Designing a nanobody against an antibiotic biosynthesis monooxygenase from Opitutae

Target sequence, possibly one domain of the protein: MSHIVILEGSVPTDKLEACVELFAKNRLADTKTYDGCQSCLGAVNKSESVITLWTQWESAEHFDRYMEWRTERGDFAEVLSYFIGEPRITRSKLFFS

Starting nanobody, numbered sequentially like the target: QVQLQESGGGLVQAGGSLRLSCAVSGSLSSISLVGWYRQAPGKQREFVASITRRSTTVYRDSVKGRFTISRDNAKNTVYLQMNSLKPEDTAVYYCNAIRLGYGEDPAPKFYWGQGTQVTVSS

This is the structural model for those sequences.
């Protein structure tokens, strides 16, 4: 059963465009091609200054391996500097599409 | 539950050195990524350096060659050695830890320390 991971975070308004570019060019491009990634969408709400990432994975284990790979690269730490507070990350099973 | 305690901040003259420590409760070897961040008054928090469980390091360009991040699993501590300090390095320095979730603990967890002040005078 497909596994859904959603990240949502607030970004200072003067950093929003740079954050969108970082995700689109660097982080989501890698994610989209990682083994077991079935879908990788990024959305921005400009009026609320919120970024939402929706990713779909073949299994929870595929996401677990991806997340290990992402954190071992060390580049996830810089992403955190864009958010006000912590991003919210949730994992769910896909029940309809 | 992971707790982080920073220490080693203080006042130092430009060109001087400081070593920050981040003591991690529990086992540091189970933490996937530890990072140092800083925030100057009126500015946003910025990334400084990070070290992974396998000791891969990443640095902000402006600190490369001056700062060194390291870890000691036996002491459950991560260090930031800061050399050739400049007034621009003045900030509150925060330690952050990321623990990955697996199985029944599925979401990554983020832990922040309270911060330690570094002041570099000219």
């Amino acid at each position: 059963m497909s596994h859904i991971v959603i990240l949502e975070g607030s970004v200072p308004t003067d950093k929003l465009e740079a954050c969108v570019e970082l995700f689109a060019k660097n982080r989501l491009a890698d994610t989209k091609t990682y083994d077991g990634c079935q879908s990788c969408l990024g959305a921005v709400n400009k009026s609320e200054s919120v970024i939402t990432l929706w990713t779909q994975w073949e299994s929870a284990e595929h996401f677990d391996r991806y997340m290990e790979w992402r954190t071992e690269r060390g580049d996830f730490a810089e992403v955190l500097s864009y958010f006000i507070g912590e991003p919210r990350i949730t994992r769910s099973k896909l029940f309809f599409s | 539950q992971v707790q982080l305690q920073e220490s080693g901040g203080g006042l130092v003259q430009a060109g001087g050195s400081l070593r920050l420590s981040c003591a991690v409760s529990g086992s540091l070897s189970s933490i996937s990524l530890v990072g140092w961040y800083r925030q100057a008054p009126g500015k946003q928090r910025e990334f400084v350096a990070s070290i992974t469980r396998r000791s891969t390091t990443v640095y902000r360009d402006s600190v490369k060659g001056r700062f060194t991040i390291s870890r000691d699993n036996a002491k459950n501590t991560v260090y930031l050695q800061m050399n050739s300090l400049k007034p621009e390095d003045t900030a509150v320095y925060y330690c952050n830890a990321i623990r990955l979730g697996y199985g029944e603990d599925p979401a990554p967890k983020f832990y922040w320390g309270q911060g330690t002040q570094v002041t570099v005078s000219s």

All structures and binding effects here are computed predictions, and none is an experimental finding.

Mutant 1. Problem: In the starting nanobody, our baseline, T52 in CDR2 touches and hydrogen-bonds to target E72, while L100 in CDR3 rests against target M67, E68 and T71. What does T52->K/L100->T do? Solution: The pair is predicted to be strongly deleterious and is dropped. The complex cannot be modelled reliably, so there are no new contacts to read. Lysine may be too long for its site, or threonine a poor substitute for leucine, but the two effects cannot be separated.

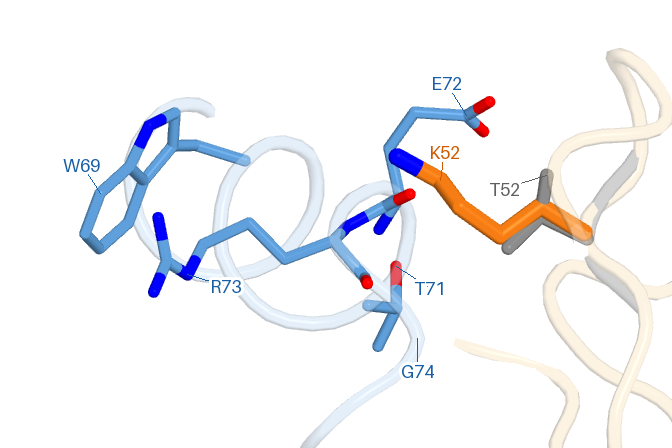
T52->K laid onto the baseline pose near target T71, E72 and R73, with the old side chain gray, the new one orange and target residues blue. These views use one predicted model apiece and draw its polar contacts as dashes; the text follows the consensus of the predictions, so the two can differ.

Mutant 2. Problem: T52->V replaces the hydroxyl of the threonine bonded to target E72 with a methyl group. How does this change fare alone? Solution: It is predicted to be neutral, and the baseline stands. V52 still touches E72, and binder R54 and T56 gain hydrogen bonds to that residue. A similar shape and these neighboring bonds probably make up for the missing hydroxyl.

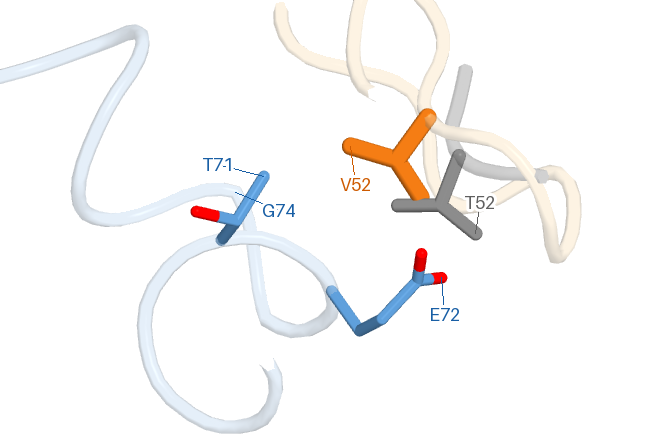
T52->V beside target T71, E72 and G74.

Mutant 3. Problem: A107 in CDR3 only grazes target I89 and R91. What follows from the much larger side chain of A107->W? Solution: The prediction hardly moves, so alanine stays. W107 lies against target I89 and T90, and binder L33 picks up target F76. There appears to be room for a ring along this strand, but extra contact does not automatically make a better design.

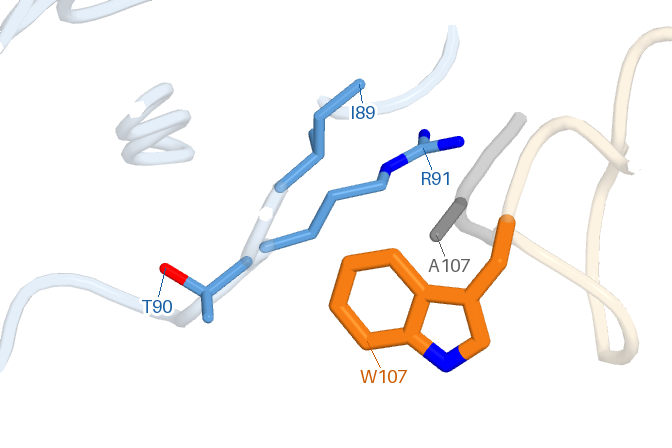
A107->W beside target I89, T90 and R91.

Mutant 4. Problem: V58 in CDR2 sits against G74 in a target loop. What is the effect of V58->Y? Solution: This mutant comes out ahead in the prediction and becomes the baseline. Y58 covers target G74, D75 and E78 and hydrogen-bonds to E78, while binder Q44 gains a bond to target K15. Tyrosine probably suits this acidic patch because its ring spans more surface than valine and its hydroxyl can donate a hydrogen bond to a carboxylate.

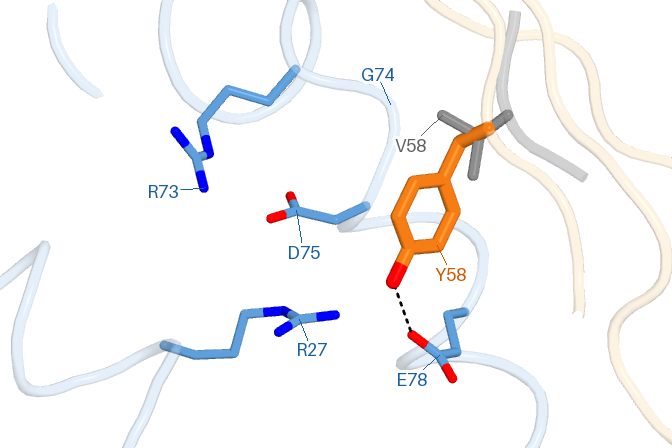
V58->Y with target G74, D75 and E78.

Mutant 5. Problem: L33 in CDR1 contacts target F76 and A77, and R54 in CDR2 leans on target E72. How does the conservative pair L33->I/R54->K compare? Solution: It is expected to hurt and is not kept. I33 holds on to F76 but trades A77 for T71, while K54 still meets E72. Isoleucine branches closer to the backbone than leucine and may fit less well, although neither mutation is tested alone.

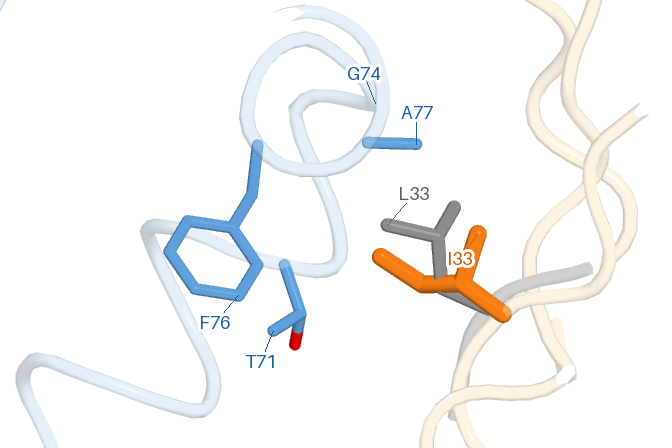
L33->I with target T71, F76 and A77.

Mutant 6. Problem: Y58 covers target G74, D75 and E78, with a hydrogen bond to E78, whereas E104 in CDR3 just brushes target K93. What happens with Y58->D/E104->S? Solution: The mutant falls behind in the prediction, leaving the baseline unchanged. D58 puts a negative charge near E78, and S104 makes no lasting contact. Losing the ring and introducing repulsion is a plausible explanation, though the serine may contribute.

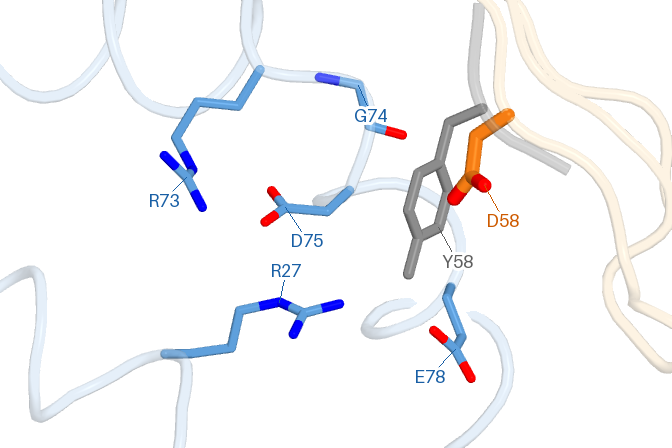
Y58->D with target G74, D75 and E78.

Mutant 7. Problem: T56 in CDR2 hydrogen-bonds to target E72. Y102 in CDR3 lies against target D64 and E68 and bonds to E68. What does T56->Q/Y102->R do? Solution: The predicted effect is neutral, and neither mutation is adopted. Q56 scarcely reaches E72, R102 finds no stable partner, and binder G101 loses its backbone bond to target R91. The contacts do not explain why these losses cost so little. They do show that an arginine near acidic residues need not form a salt bridge.

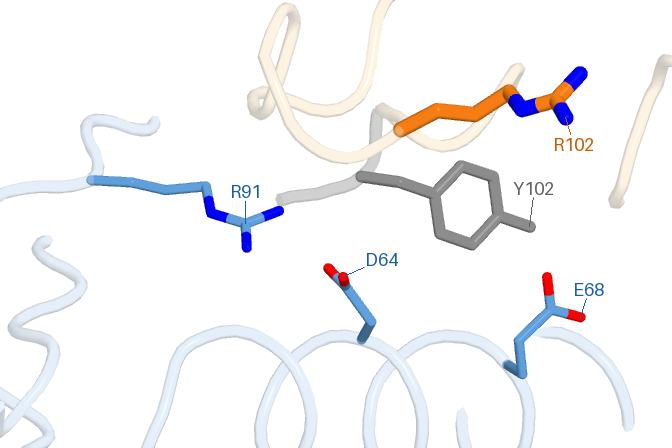
Y102->R with target D64, E68 and R91.

Mutant 8. Problem: F110 in CDR3 nestles against target F76, L80, E86 and I89. How does another hydrophobic residue, F110->I, perform here? Solution: The swap is predicted to be deleterious, so phenylalanine remains. I110 keeps L80 and E86 but loses F76 and I89, and binder Q44 loses its bond to target K15. The broad ring probably bridges the target's helix and strand in a way that the smaller isoleucine cannot.

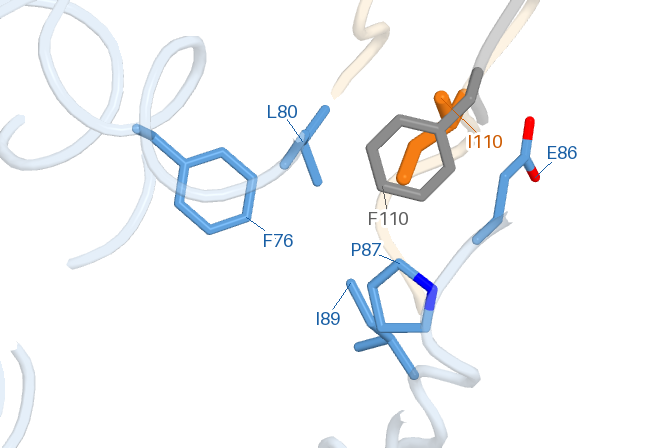
F110->I among target F76, L80, E86 and I89.

Mutant 9. Problem: R54 rests on target E72, and I98 in CDR3 meets the hydrophobic target residues F76 and L80. What is the result of R54->Y/I98->T? Solution: The pair comes out behind in the prediction and is discarded. Y54 still touches E72, but T98 loses F76 and only skims L80. A smaller, more polar residue likely suits this greasy patch poorly, though removing the positive charge at position 54 could also matter.

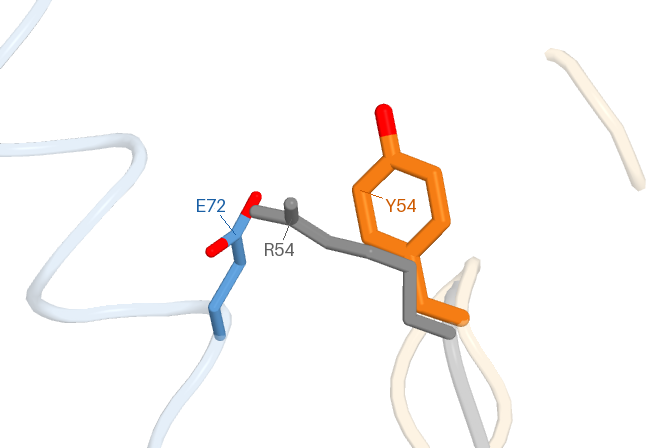
R54->Y beside target E72.

Mutant 10. Problem: G101 in CDR3 hydrogen-bonds through its backbone to target R91. What does adding a side chain with G101->L do? Solution: It is expected neither to help nor to hurt, and glycine is retained. L101 makes the same bond, while binder R45 bonds to the backbone of target F83 and binder E104 settles against target K93. The tolerance probably arises because position 101 meets the target through its main chain.

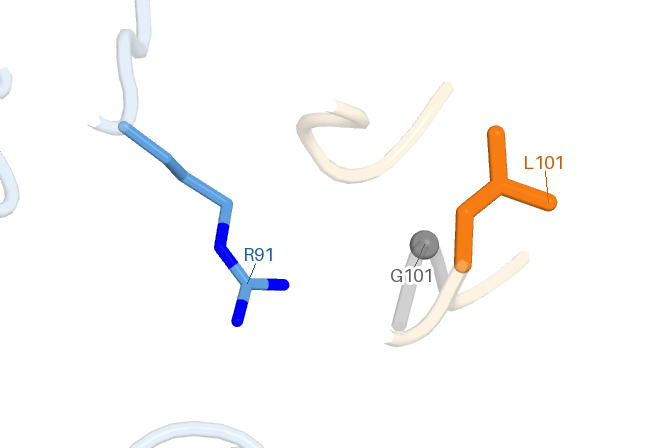
G101->L beside target R91.

Mutant 11. Problem: In CDR3, I98 contacts target F76 and L80, and L100 contacts target M67, E68 and T71. What happens when one grows and the other loses its side chain, in I98->F/L100->G? Solution: The combination is predicted to be beneficial, and both mutations enter the baseline. The nanobody shifts on the target. F98 now meets target M67, F76 and I89, while G100 has no persistent contact. Binder S32 gains a hydrogen bond to target E68, and binder L33 moves from target F76 and A77 to T71. The ring may fill the hydrophobic patch better, with glycine giving it room, but this mutant cannot divide the credit.

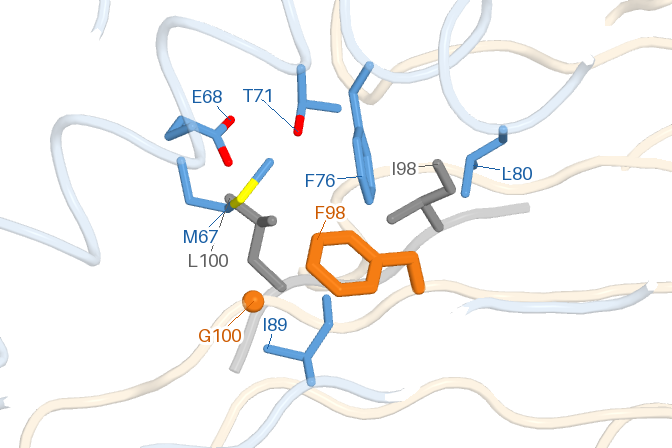
I98->F/L100->G with target M67, E68, T71, F76, L80 and I89.

Mutant 12. Problem: S50 in CDR2 is now only lightly in touch with target A77. How does S50->L fare? Solution: It lands far behind in the prediction, and serine stays. L50 does press against A77, but binder S32 loses its bond to target E68, T52 leaves target T71, and R53 loses its backbone bond to target E72. Leucine may act as a wedge, displacing neighbors from the target helix.

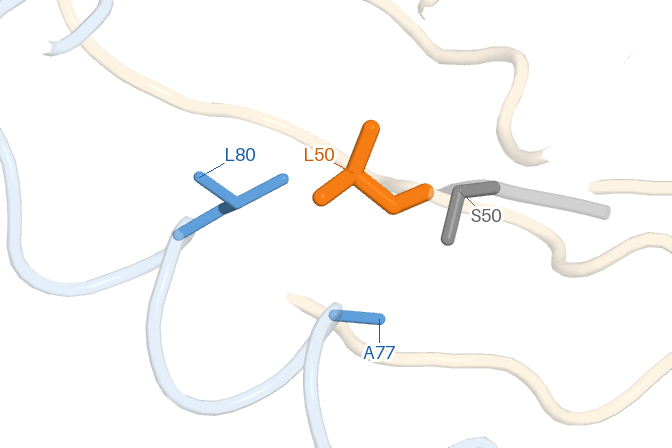
S50->L near target A77 and L80.

Mutant 13. Problem: F98 lies among target M67, F76 and I89. What is the effect of F98->S? Solution: A large loss is predicted, so the baseline keeps F98. S98 has no durable contact, and the nanobody shifts again, with binder L33 and Y37 returning to target A77. Because this is a single mutation, it isolates the importance of the phenylalanine, which probably anchors the pose by burying hydrophobic surface that serine cannot cover.

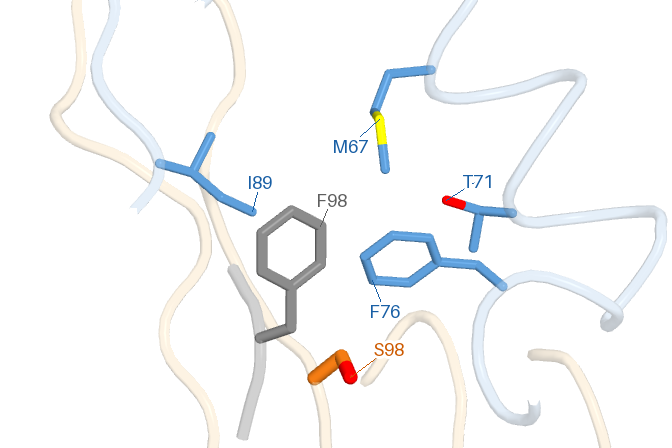
F98->S with target M67, F76 and I89.

Mutant 14. Problem: T56 in CDR2 currently hydrogen-bonds to the backbone of target E72. What does T56->N change? Solution: The mutant is level with the baseline in the prediction and is not carried forward. N56 also bonds to E72. Elsewhere, binder L33 and Y37 gain contacts with target A77, while binder S32 loses its bond to target E68. Along with the glutamine of mutant 7, this suggests that position 56 accepts several uncharged polar residues.

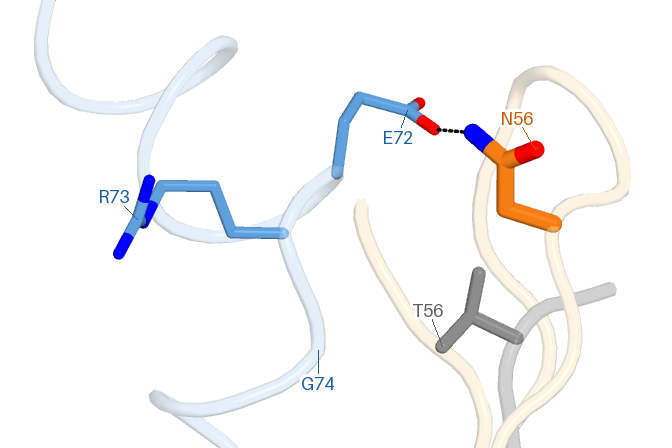
T56->N with target E72, R73 and G74.

Mutant 15. Problem: T52 sits against target T71 and E72 and hydrogen-bonds to E72. What comes of T52->Y? Solution: The mutation is expected to hurt badly and is set aside. Y52 touches the same residues and bonds to the backbone of E72, but binder R53 and R54 lose their own backbone bonds to E72. The ring probably pushes CDR2 out of place. A size limit would also fit the neutral valine of mutant 2 and the poor prediction for lysine-containing mutant 1.

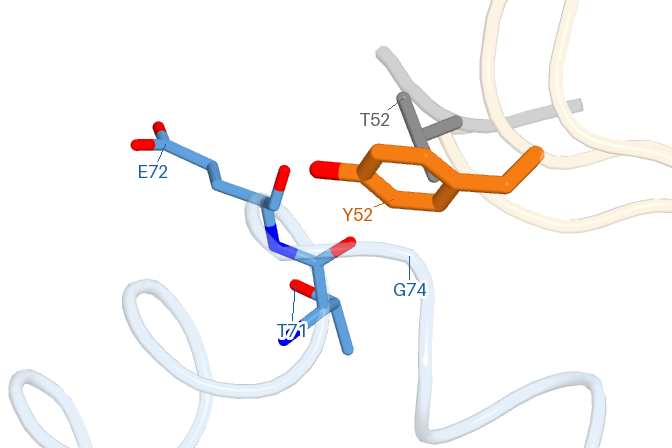
T52->Y with target T71, E72 and G74.

Mutant 16. Problem: G103 in CDR3 forms backbone hydrogen bonds with target D64 and R91. How does G103->D compare? Solution: The prediction puts it behind, and the baseline holds. D103 loses those bonds and brings a negative charge close to target E61. Next door, binder E104 loses its contact with target H3 and its backbone bond to R91. Repulsion, or the loss of glycine's backbone freedom, likely unseats this part of the loop.

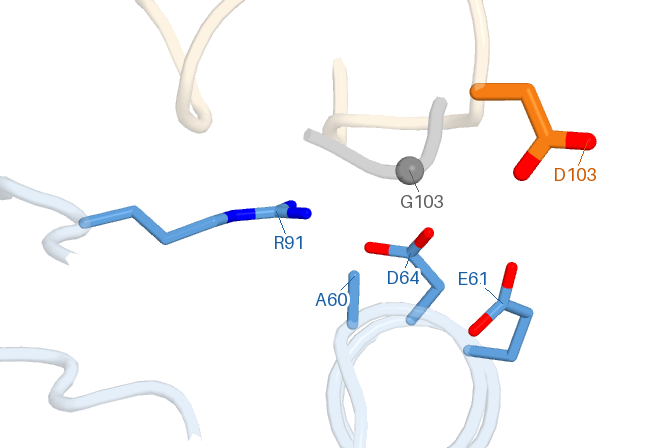
G103->D with target E61, D64 and R91.

Mutant 17. Problem: R54 rests on target E72 and bonds to it through the backbone, while Y102 now has only marginal contact with target D64 and R91. What does R54->K/Y102->H do? Solution: The pair is expected to help and becomes the new baseline. K54 preserves both interactions with E72, and H102 gains a backbone hydrogen bond to D64, although binder P106 loses one to R91. The smaller histidine may let CDR3 settle closer to the target. Neither mutation can claim the gain alone, and R54->K also appears in the unfavorable mutant 5.

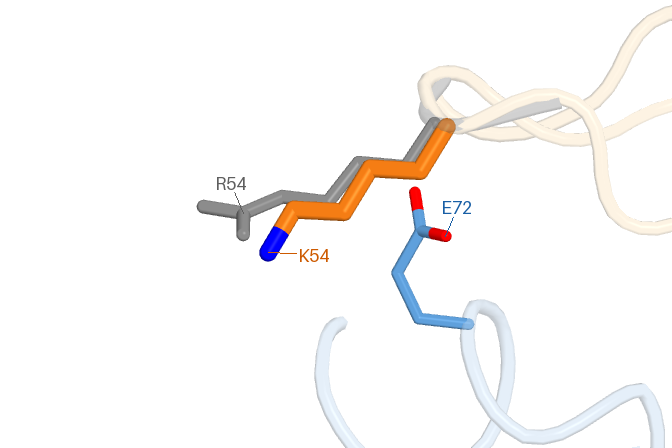
R54->K beside target E72.

Mutant 18. Problem: G100 has no regular partner on the target. E104 now touches target H3, bonds through its backbone to target R91 and forms a salt bridge with target K93. What is the result of G100->L/E104->S? Solution: The change is predicted to be deleterious and is not retained. L100 regains target M67 and E68, but S104 loses all of glutamate's contacts, and binder G103 loses its bond to R91. Releasing the loop from the target's basic residues may outweigh the restored contacts, or leucine may crowd F98.

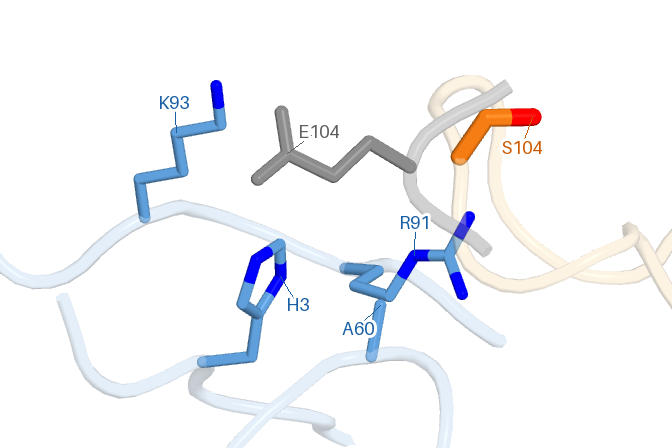
E104->S with target H3, R91 and K93.

Mutant 19. Problem: K54 touches target E72 and bonds to it through the backbone, and F98 contacts target M67, F76 and I89. How does K54->D/F98->V fare? Solution: It comes out far behind in the prediction, with no trustworthy model of the complex, so the baseline stays. Aspartate could be repelled by E72, and valine is probably too small to replace the ring, in keeping with mutant 13. Either or both may be responsible.

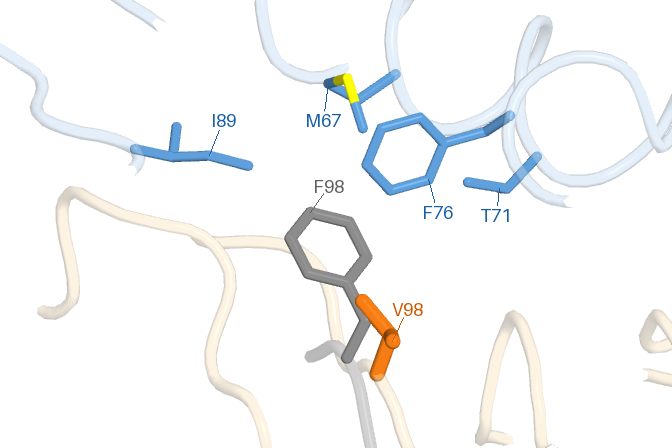
F98->V with target M67, F76 and I89.

The best design overall is mutant 17, which carries R54->K/V58->Y/I98->F/L100->G/Y102->H. It is predicted to be far better than the starting nanobody, and its interface is modelled with confidence.

Final sequence: QVQLQESGGGLVQAGGSLRLSCAVSGSLSSISLVGWYRQAPGKQREFVASITRKSTTYYRDSVKGRFTISRDNAKNTVYLQMNSLKPEDTAVYYCNAFRGGHGEDPAPKFYWGQGTQVTVSS

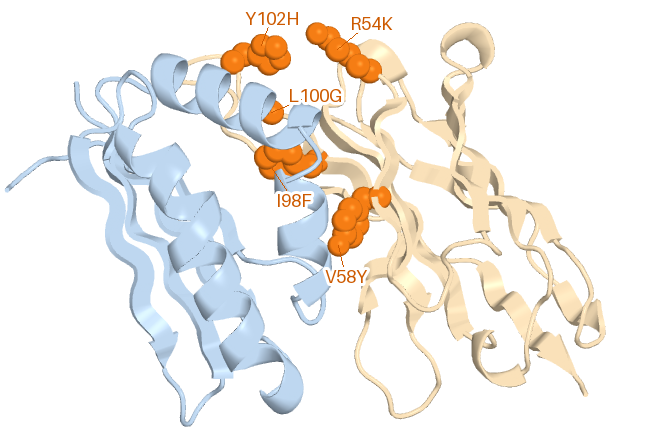
The final complex, with the target pale blue, the binder pale orange and side chains that differ from the start as orange spheres.

For this target, the predictions favor aromatic rings at binder positions 98 and 110, where two phenylalanines together cover target M67, F76, L80 and I89. They also favor tyrosine at 58, which ends up against target A77 and E78. Around target E72, they favor a compact residue at 52 and a CDR2 backbone able to hydrogen-bond, with binder R53 forming a salt bridge to target E68 nearby. Positions 56, 101 and 107 tolerate the substitutions tried.

In CDR3, the favored arrangement has G103 bonding to target D64 and R91, and E104 paired with target K93. Support for E104, like that for G100, H102 and K54, comes only from double mutants. The predictions argue against bulk at 50 and 52, smaller side chains at 98 and 110, and negative charge facing the target's acidic residues, most clearly at 103 and probably also at 54 and 58.